A phenylalanine on a β-strand, flanked by threonine and aspartate, lay in the middle of the site modelled on the probable cyclic pyranopterin monophosphate synthase of Pyrococcus horikoshii. The binder was a 122-residue nanobody, numbered here sequentially along its chain and not by an antibody scheme. All structures and binding effects below were computed, and none was measured.

Target sequence: MVGGLTHVDEKGVKMVEIGYKDVVFRKAVAKGRIKLKPETVKLIKEGKIEKGNVLATAQIAGILAVKRTPELIPLCHPIPITGVDITFDFGEDYIEVTCEVRAYYKTGVEMEALTGVTVALLAIWDMVKAVEKDEKGQYPYTRIENVHVVEKVKTHNSQ

Starting nanobody: QVQLVESGGALVQPGGSLRLSCAASGFYIIGAYMRWYRQAPGKEREWVATIKLFSGETAYEDSVKGRFTISRDDARNTVYLQMNSLKPEDTAVYYCAKVGGSSPDEASVTSWGQGTQVTVSS

Predicted structure:
């Protein structure tokens, strides 16, 4: 038996029981970056990517992924999400995605926020891959990096 | 460095109109939700309007609905607040804000402008 781990036992993995826990307000914020050629970042800002609006596509993809988190991350509980916000910041050679997720529930929503960021970044990659590839079809510049939880909030019921 | 610079505040008569501008630098508004807040003398700062990404979906505080219009020009990196039918109770310092979420509370604001004074008096 491995102490401190909640998803592991001798028979494999199991979903943690949360039925006894209070329903409280939960918020999580995650961030991540996609490193791109400076030229690609410029094309995105100018709306010149052939496949269409990169940021709008990434936002929608991330929102949908948040809602599907328990389908992707097997031991996550299904959570009735009450709000999702996805925004973008630009550097010279990267786009940073921020995903905020909110719910009233018995467990936190950090996995949902991480999933939203990750899939939004994948959507950016897919939208710009034609201009990111080199002549051999490789991605010498393109990296998804620094995906992390920025903030978790748990506010006990005072209502 | 992120900066938001408001302009267009002035002294106007009741019933008048003003257009406020908020020029952003150090980031691109195309990826952000943008808001206007205001703070009247002796009062807490209050939310006025929000504009979301892309489609430009907007929301307004009840007392300004139908009179104020928030808009964005992503190419010029600028947000506007068109204020019509101004009333003395609209007198305040108006602030532009960059936000991370849809909740109107100030906790979601990641950057503030310096403010521009609007005074409505006869």
């Amino acid at each position: 038996m491995v102490g401190g781990l909640t998803h592991v036992d001798e028979k494999g993995v199991k979903m943690v029981e949360i039925g006894y826990k209070d329903v409280v307000f939960r918020k999580a914020v995650a961030k991540g970056r996609i490193k791109l050629k400076p030229e690609t970042v410029k094309l995105i800002k100018e709306g010149k990517i052939e496949k269409g609006n990169v940021l709008a596509t990434a936002q929608i993809a991330g929102i949908l992924a948040v809602k599907r988190t328990p389908e992707l991350i097997p031991l996550c509980h299904p959570i009735p999400i009450t709000g999702v916000d996805i925004t973008f910041d630009f550097g010279e050679d990267y786009i940073e995605v921020t995903c905020e997720v909110r719910a009233y529930y018995k467990t936190g929503v950090e996995m949902e926020a991480l999933t939203g960021v990750t899939v939004a970044l994948l959507a950016i990659w897919d939208m710009v891959k034609a201009v990111e590839k080199d002549e051999k079809g490789q991605y010498p510049y393109t990296r998804i990096e620094n995906v992390h939880v920025v903030e978790k909030v748990k506010t006990h019921n005072s209502q | 460095q992120v900066q938001l610079v408001e302009s267009g505040g002035a002294l106007v008569q009741p019933g008048g109109s003003l257009r406020l501008s908020c020029a952003a630098s150090g980031f691109y508004i195309i990826g952000a939700y943008m808001r206007w807040y205001r703070q009247a003398p002796g009062k807490e700062r209050e939310w006025v309007a929000t504009i979301k990404l892309f489609s430009g979906e907007t929301a307004y505080e009840d007392s300004v609905k139908g009179r104020f219009t928030i808009s964005r020009d992503d190419a010029r990196n600028t947000v506007y607040l068109q204020m019509n039918s101004l009333k003395p109770e609209d007198t305040a310092v108006y602030y532009c804000a960059k936000v991370g979420g849809s909740s109107p509370d100030e906790a979601s604001v990641t950057s503030w402008g310096q403010g521009t004074q609007v005074t409505v008096s006869s």

In the starting model, that phenylalanine, target Phe88, shared a backbone hydrogen bond with binder Gly31 in CDR1. From the same loop, Tyr28 lay against target Lys45 and Phe90, Ile30 against Leu55 and Phe90, and Tyr33 against Asp85 and Thr87. In CDR2, Leu53 met target Phe88 and Phe54 rested on a neighbouring helix. In CDR3, Lys98 formed a salt bridge with target Asp89, and Ser102 hydrogen-bonded to Asp85. Each variant was made from, and compared with, the best design at that point, called the parent sequence.

The predicted effect of Leu53Trp on binding was strongly detrimental. The CDR2 leucine had packed against target Phe88, whereas the tryptophan variant could not be placed reliably on the target. The indole may have been too large for the space, though there were no dependable contacts to confirm this.

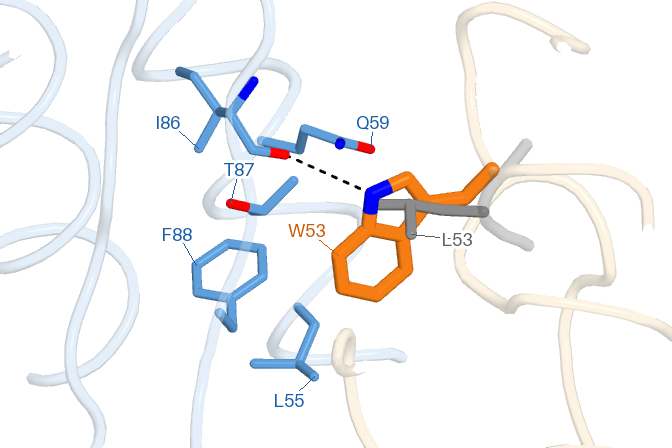
Leu53Trp is shown with the old side chain in gray, the new one in orange, and target residues including Leu55, Gln59 and Phe88 in blue. Each close-up shows one of several predicted models, with close polar atoms joined by dashes; some don't hold up in repeat predictions, and the text doesn't count them.

For Ala32Gln, the call was that predicted binding stayed flat. Alanine at this CDR1 position had made no consistent contact, while glutamine hydrogen-bonded to target Asp89 and the backbone of Phe88. Binder Phe54 also gained contact with Phe88, but Leu53 lost it, and Tyr33 let go of target Asp85. Gains and losses plausibly cancelled, and the substitution was not kept.

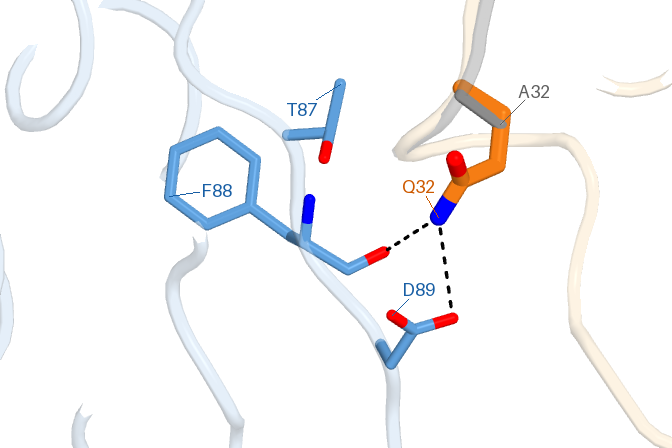
Ala32Gln is shown beside target Thr87, Phe88 and Asp89.

Relative to the parent sequence, Tyr33Ile gave a slightly better predicted binder. Isoleucine gave up the tyrosine's hydrogen bond to target Asp85 but still packed against Asp85 and Thr87. In CDR2, Leu53 now reached target Thr87 and Phe54 reached Phe88, suggesting that the smaller side chain let the neighbouring loop settle closer. Ile33 was carried forward.

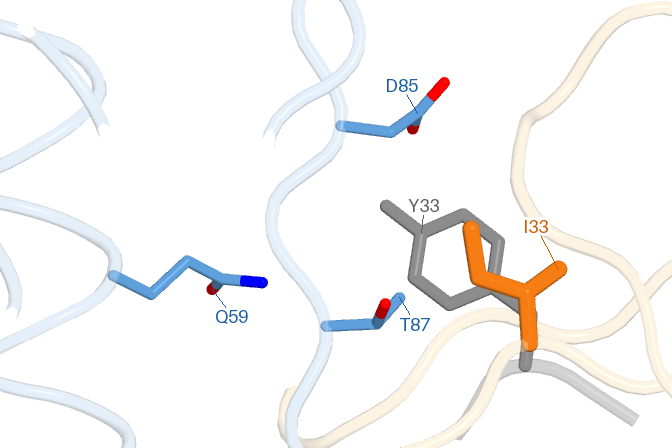
Tyr33Ile is shown with target Gln59, Asp85 and Thr87.

Phe54Tyr was, in summary, a large predicted setback. The phenylalanine had covered target Leu55, Ala56 and Gln59 on the helix, along with Phe88. With tyrosine, no trustworthy binding mode emerged. Burying a hydroxyl without a hydrogen-bond partner is costly, which may have been the problem on this mostly nonpolar patch.

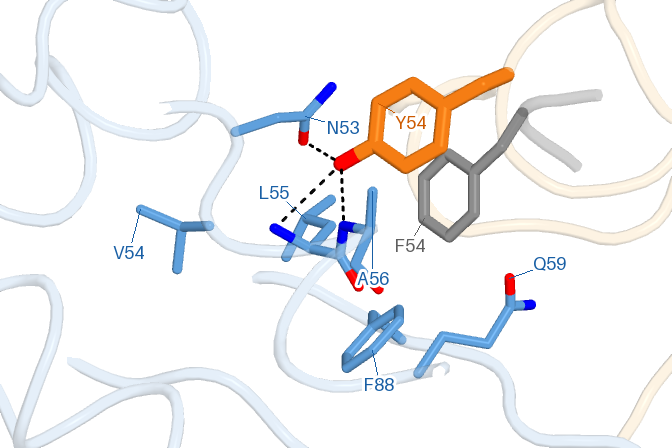
Phe54Tyr is shown among target residues including Leu55, Ala56, Gln59 and Phe88.

The computed effect of Gly101Lys was also severely detrimental. This CDR3 glycine had only grazed target Asp85 and Glu100, and lysine left the nanobody's placement uncertain. Although the nearby acids would seem to suit a positive charge, the loop may have needed glycine's small size or backbone freedom.

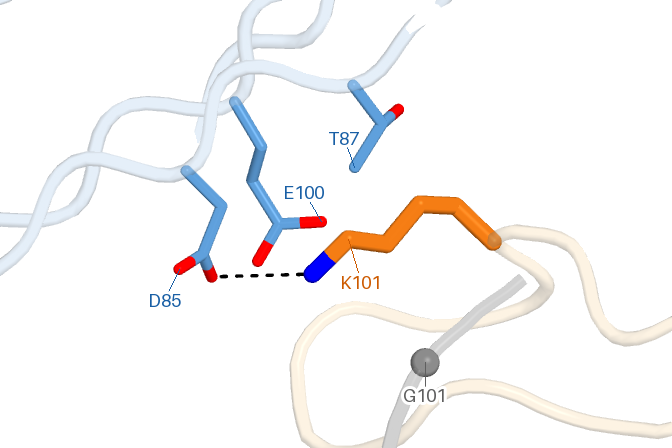
Gly101Lys is shown near target Asp85, Thr87 and Glu100, with the old binder laid onto the new pose.

The call for Gly100His was that predicted binding went up. Glycine had made only marginal contact with target Glu100. Histidine hydrogen-bonded to that carboxylate and packed against target Val29 and Thr98. A ring with both a flat face and polar nitrogens probably suited this mixed strand surface, and His100 joined Ile33 in the parent sequence.

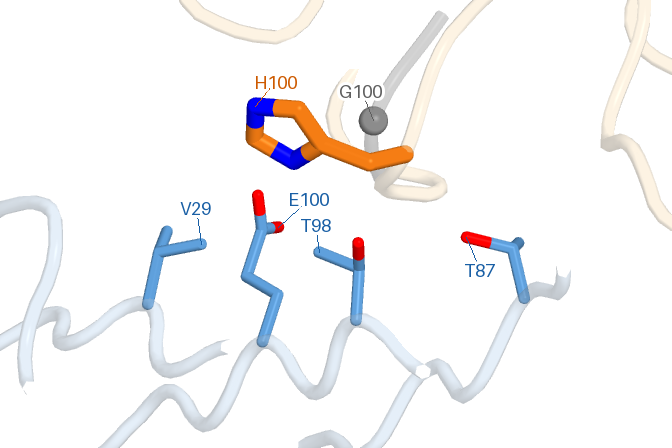
Gly100His is shown with target Val29, Thr87, Thr98 and Glu100.

Compared with the updated parent sequence, Ala32Trp made a poorer predicted binder. Where alanine had brushed target Thr87, tryptophan hydrogen-bonded to Asp89 and the Phe88 backbone and leaned on Asp89. However, binder Lys98 lost its salt bridge to Asp89, and Leu53 lost contact with Thr87. Glutamine had made similar hydrogen bonds without breaking the salt bridge, so displacement of Lys98 by the bulkier ring was a plausible cause.

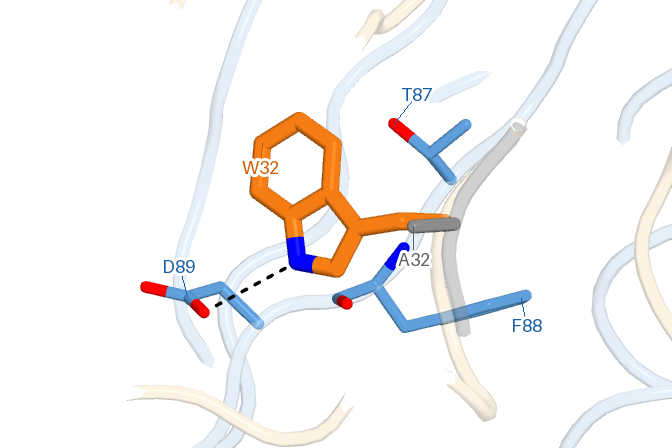
Ala32Trp is shown beside target Thr87, Phe88 and Asp89.

Ala107Ser amounted to a neutral change in the predictions. This CDR3 alanine had scarcely reached target Lys27, while serine hydrogen-bonded to it through both backbone and side chain. Such bonds may do little more than replace bonds to water. The parent sequence kept alanine.

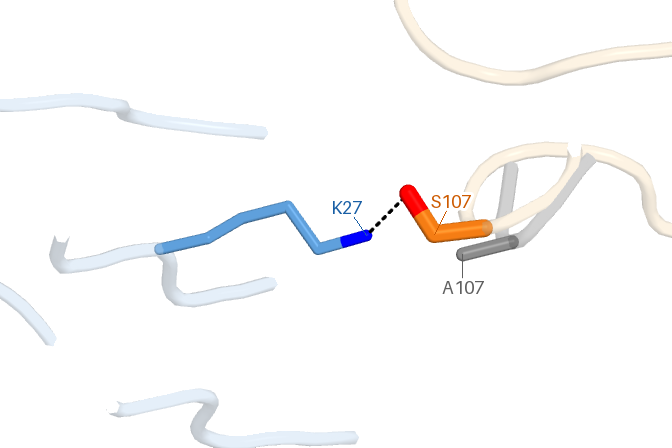
Ala107Ser is shown next to target Lys27.

The modelled effect of Ala107Tyr on binding was likewise neutral. Despite its size, tyrosine only skimmed target Lys27 and Glu151, and it was not adopted. Together with the serine result, this suggested that position 107 lay at a tolerant edge of the interface.

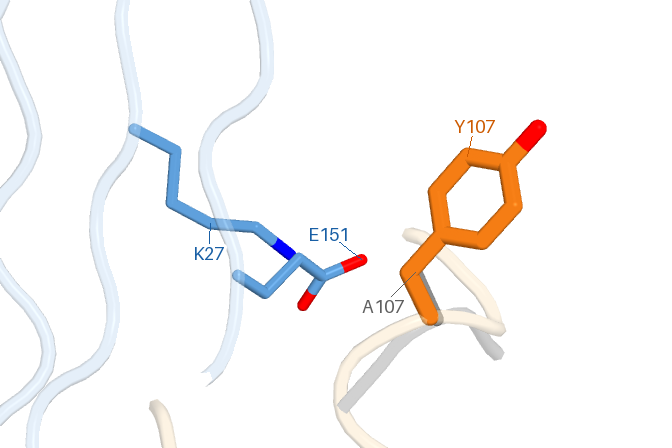
Ala107Tyr is shown with target Lys27 and Glu151.

For Leu53Val, predicted binding was sharply down. Leucine had packed against target Thr87 and Phe88, but the shorter valine held no consistent contact. Its neighbour Phe54 also lost target Gln59 and Phe88 and picked up Asn53. Since tryptophan had fared badly too, the position appeared to need leucine's particular length and shape.

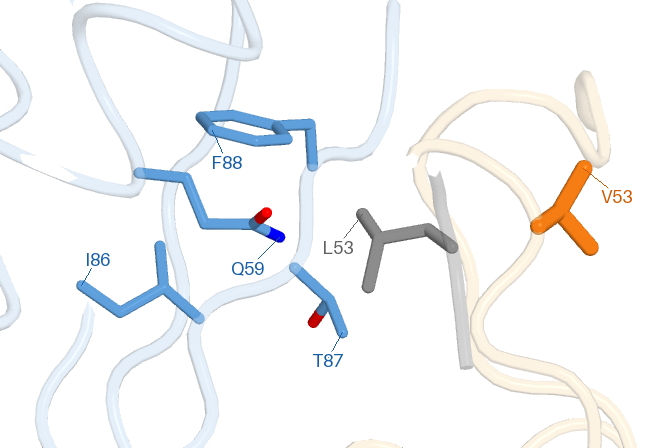
Leu53Val is shown with target Gln59, Ile86, Thr87 and Phe88.

Set against the parent sequence, Tyr28Glu produced an equivalent predicted binder. Glutamate retained the tyrosine's packing against target Lys45 and Phe90 and added a salt bridge to Lys45, while binder Leu53 slipped off target Thr87. The charge pair may have only repaid the cost of desolvating it. The aromatic ring seemed dispensable, but with no clear gain, Tyr28 stayed.

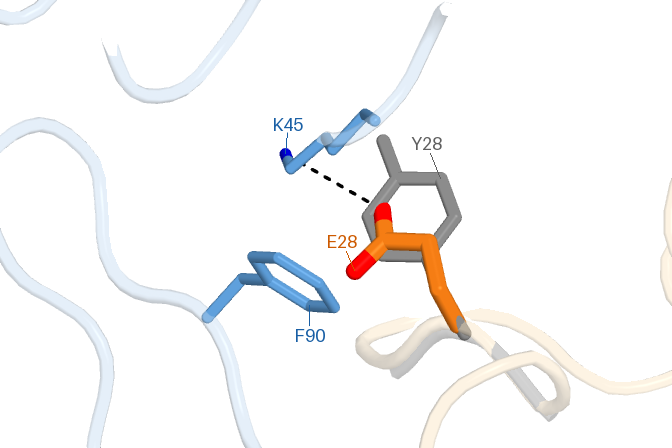
Tyr28Glu is shown beside target Lys45 and Phe90.

Gly31Arg came out as a major computed setback. Glycine had bonded backbone to backbone with target Phe88, and the arginine variant yielded no reliable complex. Such a close approach of the main chains probably left little room for a side chain.

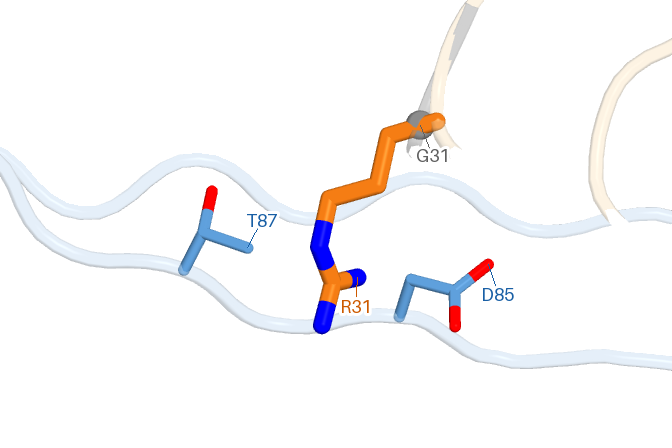
Gly31Arg is shown near target Asp85 and Thr87, with the old binder superposed on the new pose.

The effect of Val99Ala on predicted binding was favorable. Both valine and alanine at this CDR3 position made only glancing contact with target Thr87, so the contacts did not explain the gain. Ala99 was carried forward alongside Ile33 and His100.

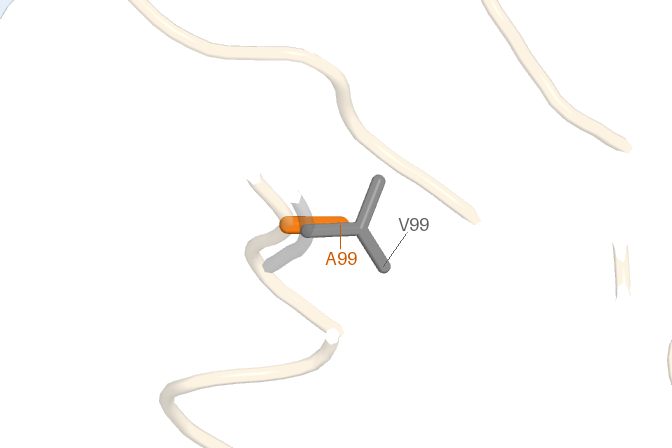
Val99Ala is shown with no target residue close enough to be drawn.

The call for Gly31Asn was that expected binding fell steeply. The backbone hydrogen bond to target Phe88 disappeared, leaving asparagine in faint contact with Leu55, Thr87, Phe88 and Phe90. Binder Tyr28 also came away from Phe90, and a new salt bridge between binder Asp105 and target Lys27 did not compensate. As with arginine, adding a side chain seemed incompatible with the backbone pairing.

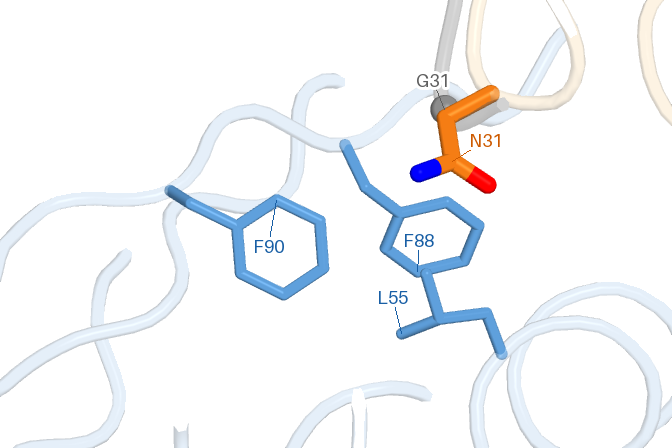
Gly31Asn is shown with target Leu55, Phe88 and Phe90.

The best design overall was Tyr33Ile + Val99Ala + Gly100His. It was predicted to bind far better than the starting nanobody, and its interface was modelled with confidence.

Final nanobody: QVQLVESGGALVQPGGSLRLSCAASGFYIIGAIMRWYRQAPGKEREWVATIKLFSGETAYEDSVKGRFTISRDDARNTVYLQMNSLKPEDTAVYYCAKAHGSSPDEASVTSWGQGTQVTVSS

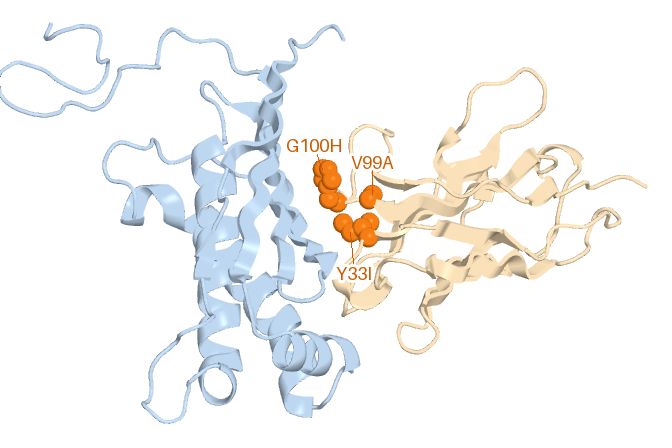
The whole final complex is shown with the target in pale blue, the binder in pale orange, and the side chains from Tyr33Ile + Val99Ala + Gly100His as orange spheres.

Against this target, the predictions favored a closely fitted core: glycine at binder position 31 to pair with the backbone of target Phe88, leucine at 53 against Thr87 and Phe88, and phenylalanine at 54 spanning Phe88 and the helix at Leu55, Ala56 and Gln59. Around that core, they preferred histidine at 100 to reach target Val29, Thr98 and Glu100, alanine over valine at 99, and, slightly, isoleucine over tyrosine at 33. In the final model, binder Tyr28 and Ile30 covered target Phe90, and the target's aspartates had polar partners, with binder Lys98 at Asp89 and binder Lys52 and Ser102 at Asp85.

Binder positions 28 and 107 tolerated the substitutions tried. The predictions disfavored replacing the glycines at 31 and 101, resizing Leu53, adding a hydroxyl to Phe54, and putting a bulky ring at 32 beside the Lys98 salt bridge. Extra hydrogen bonds or salt bridges were not in themselves enough to improve predicted binding, particularly when existing contacts were lost in exchange.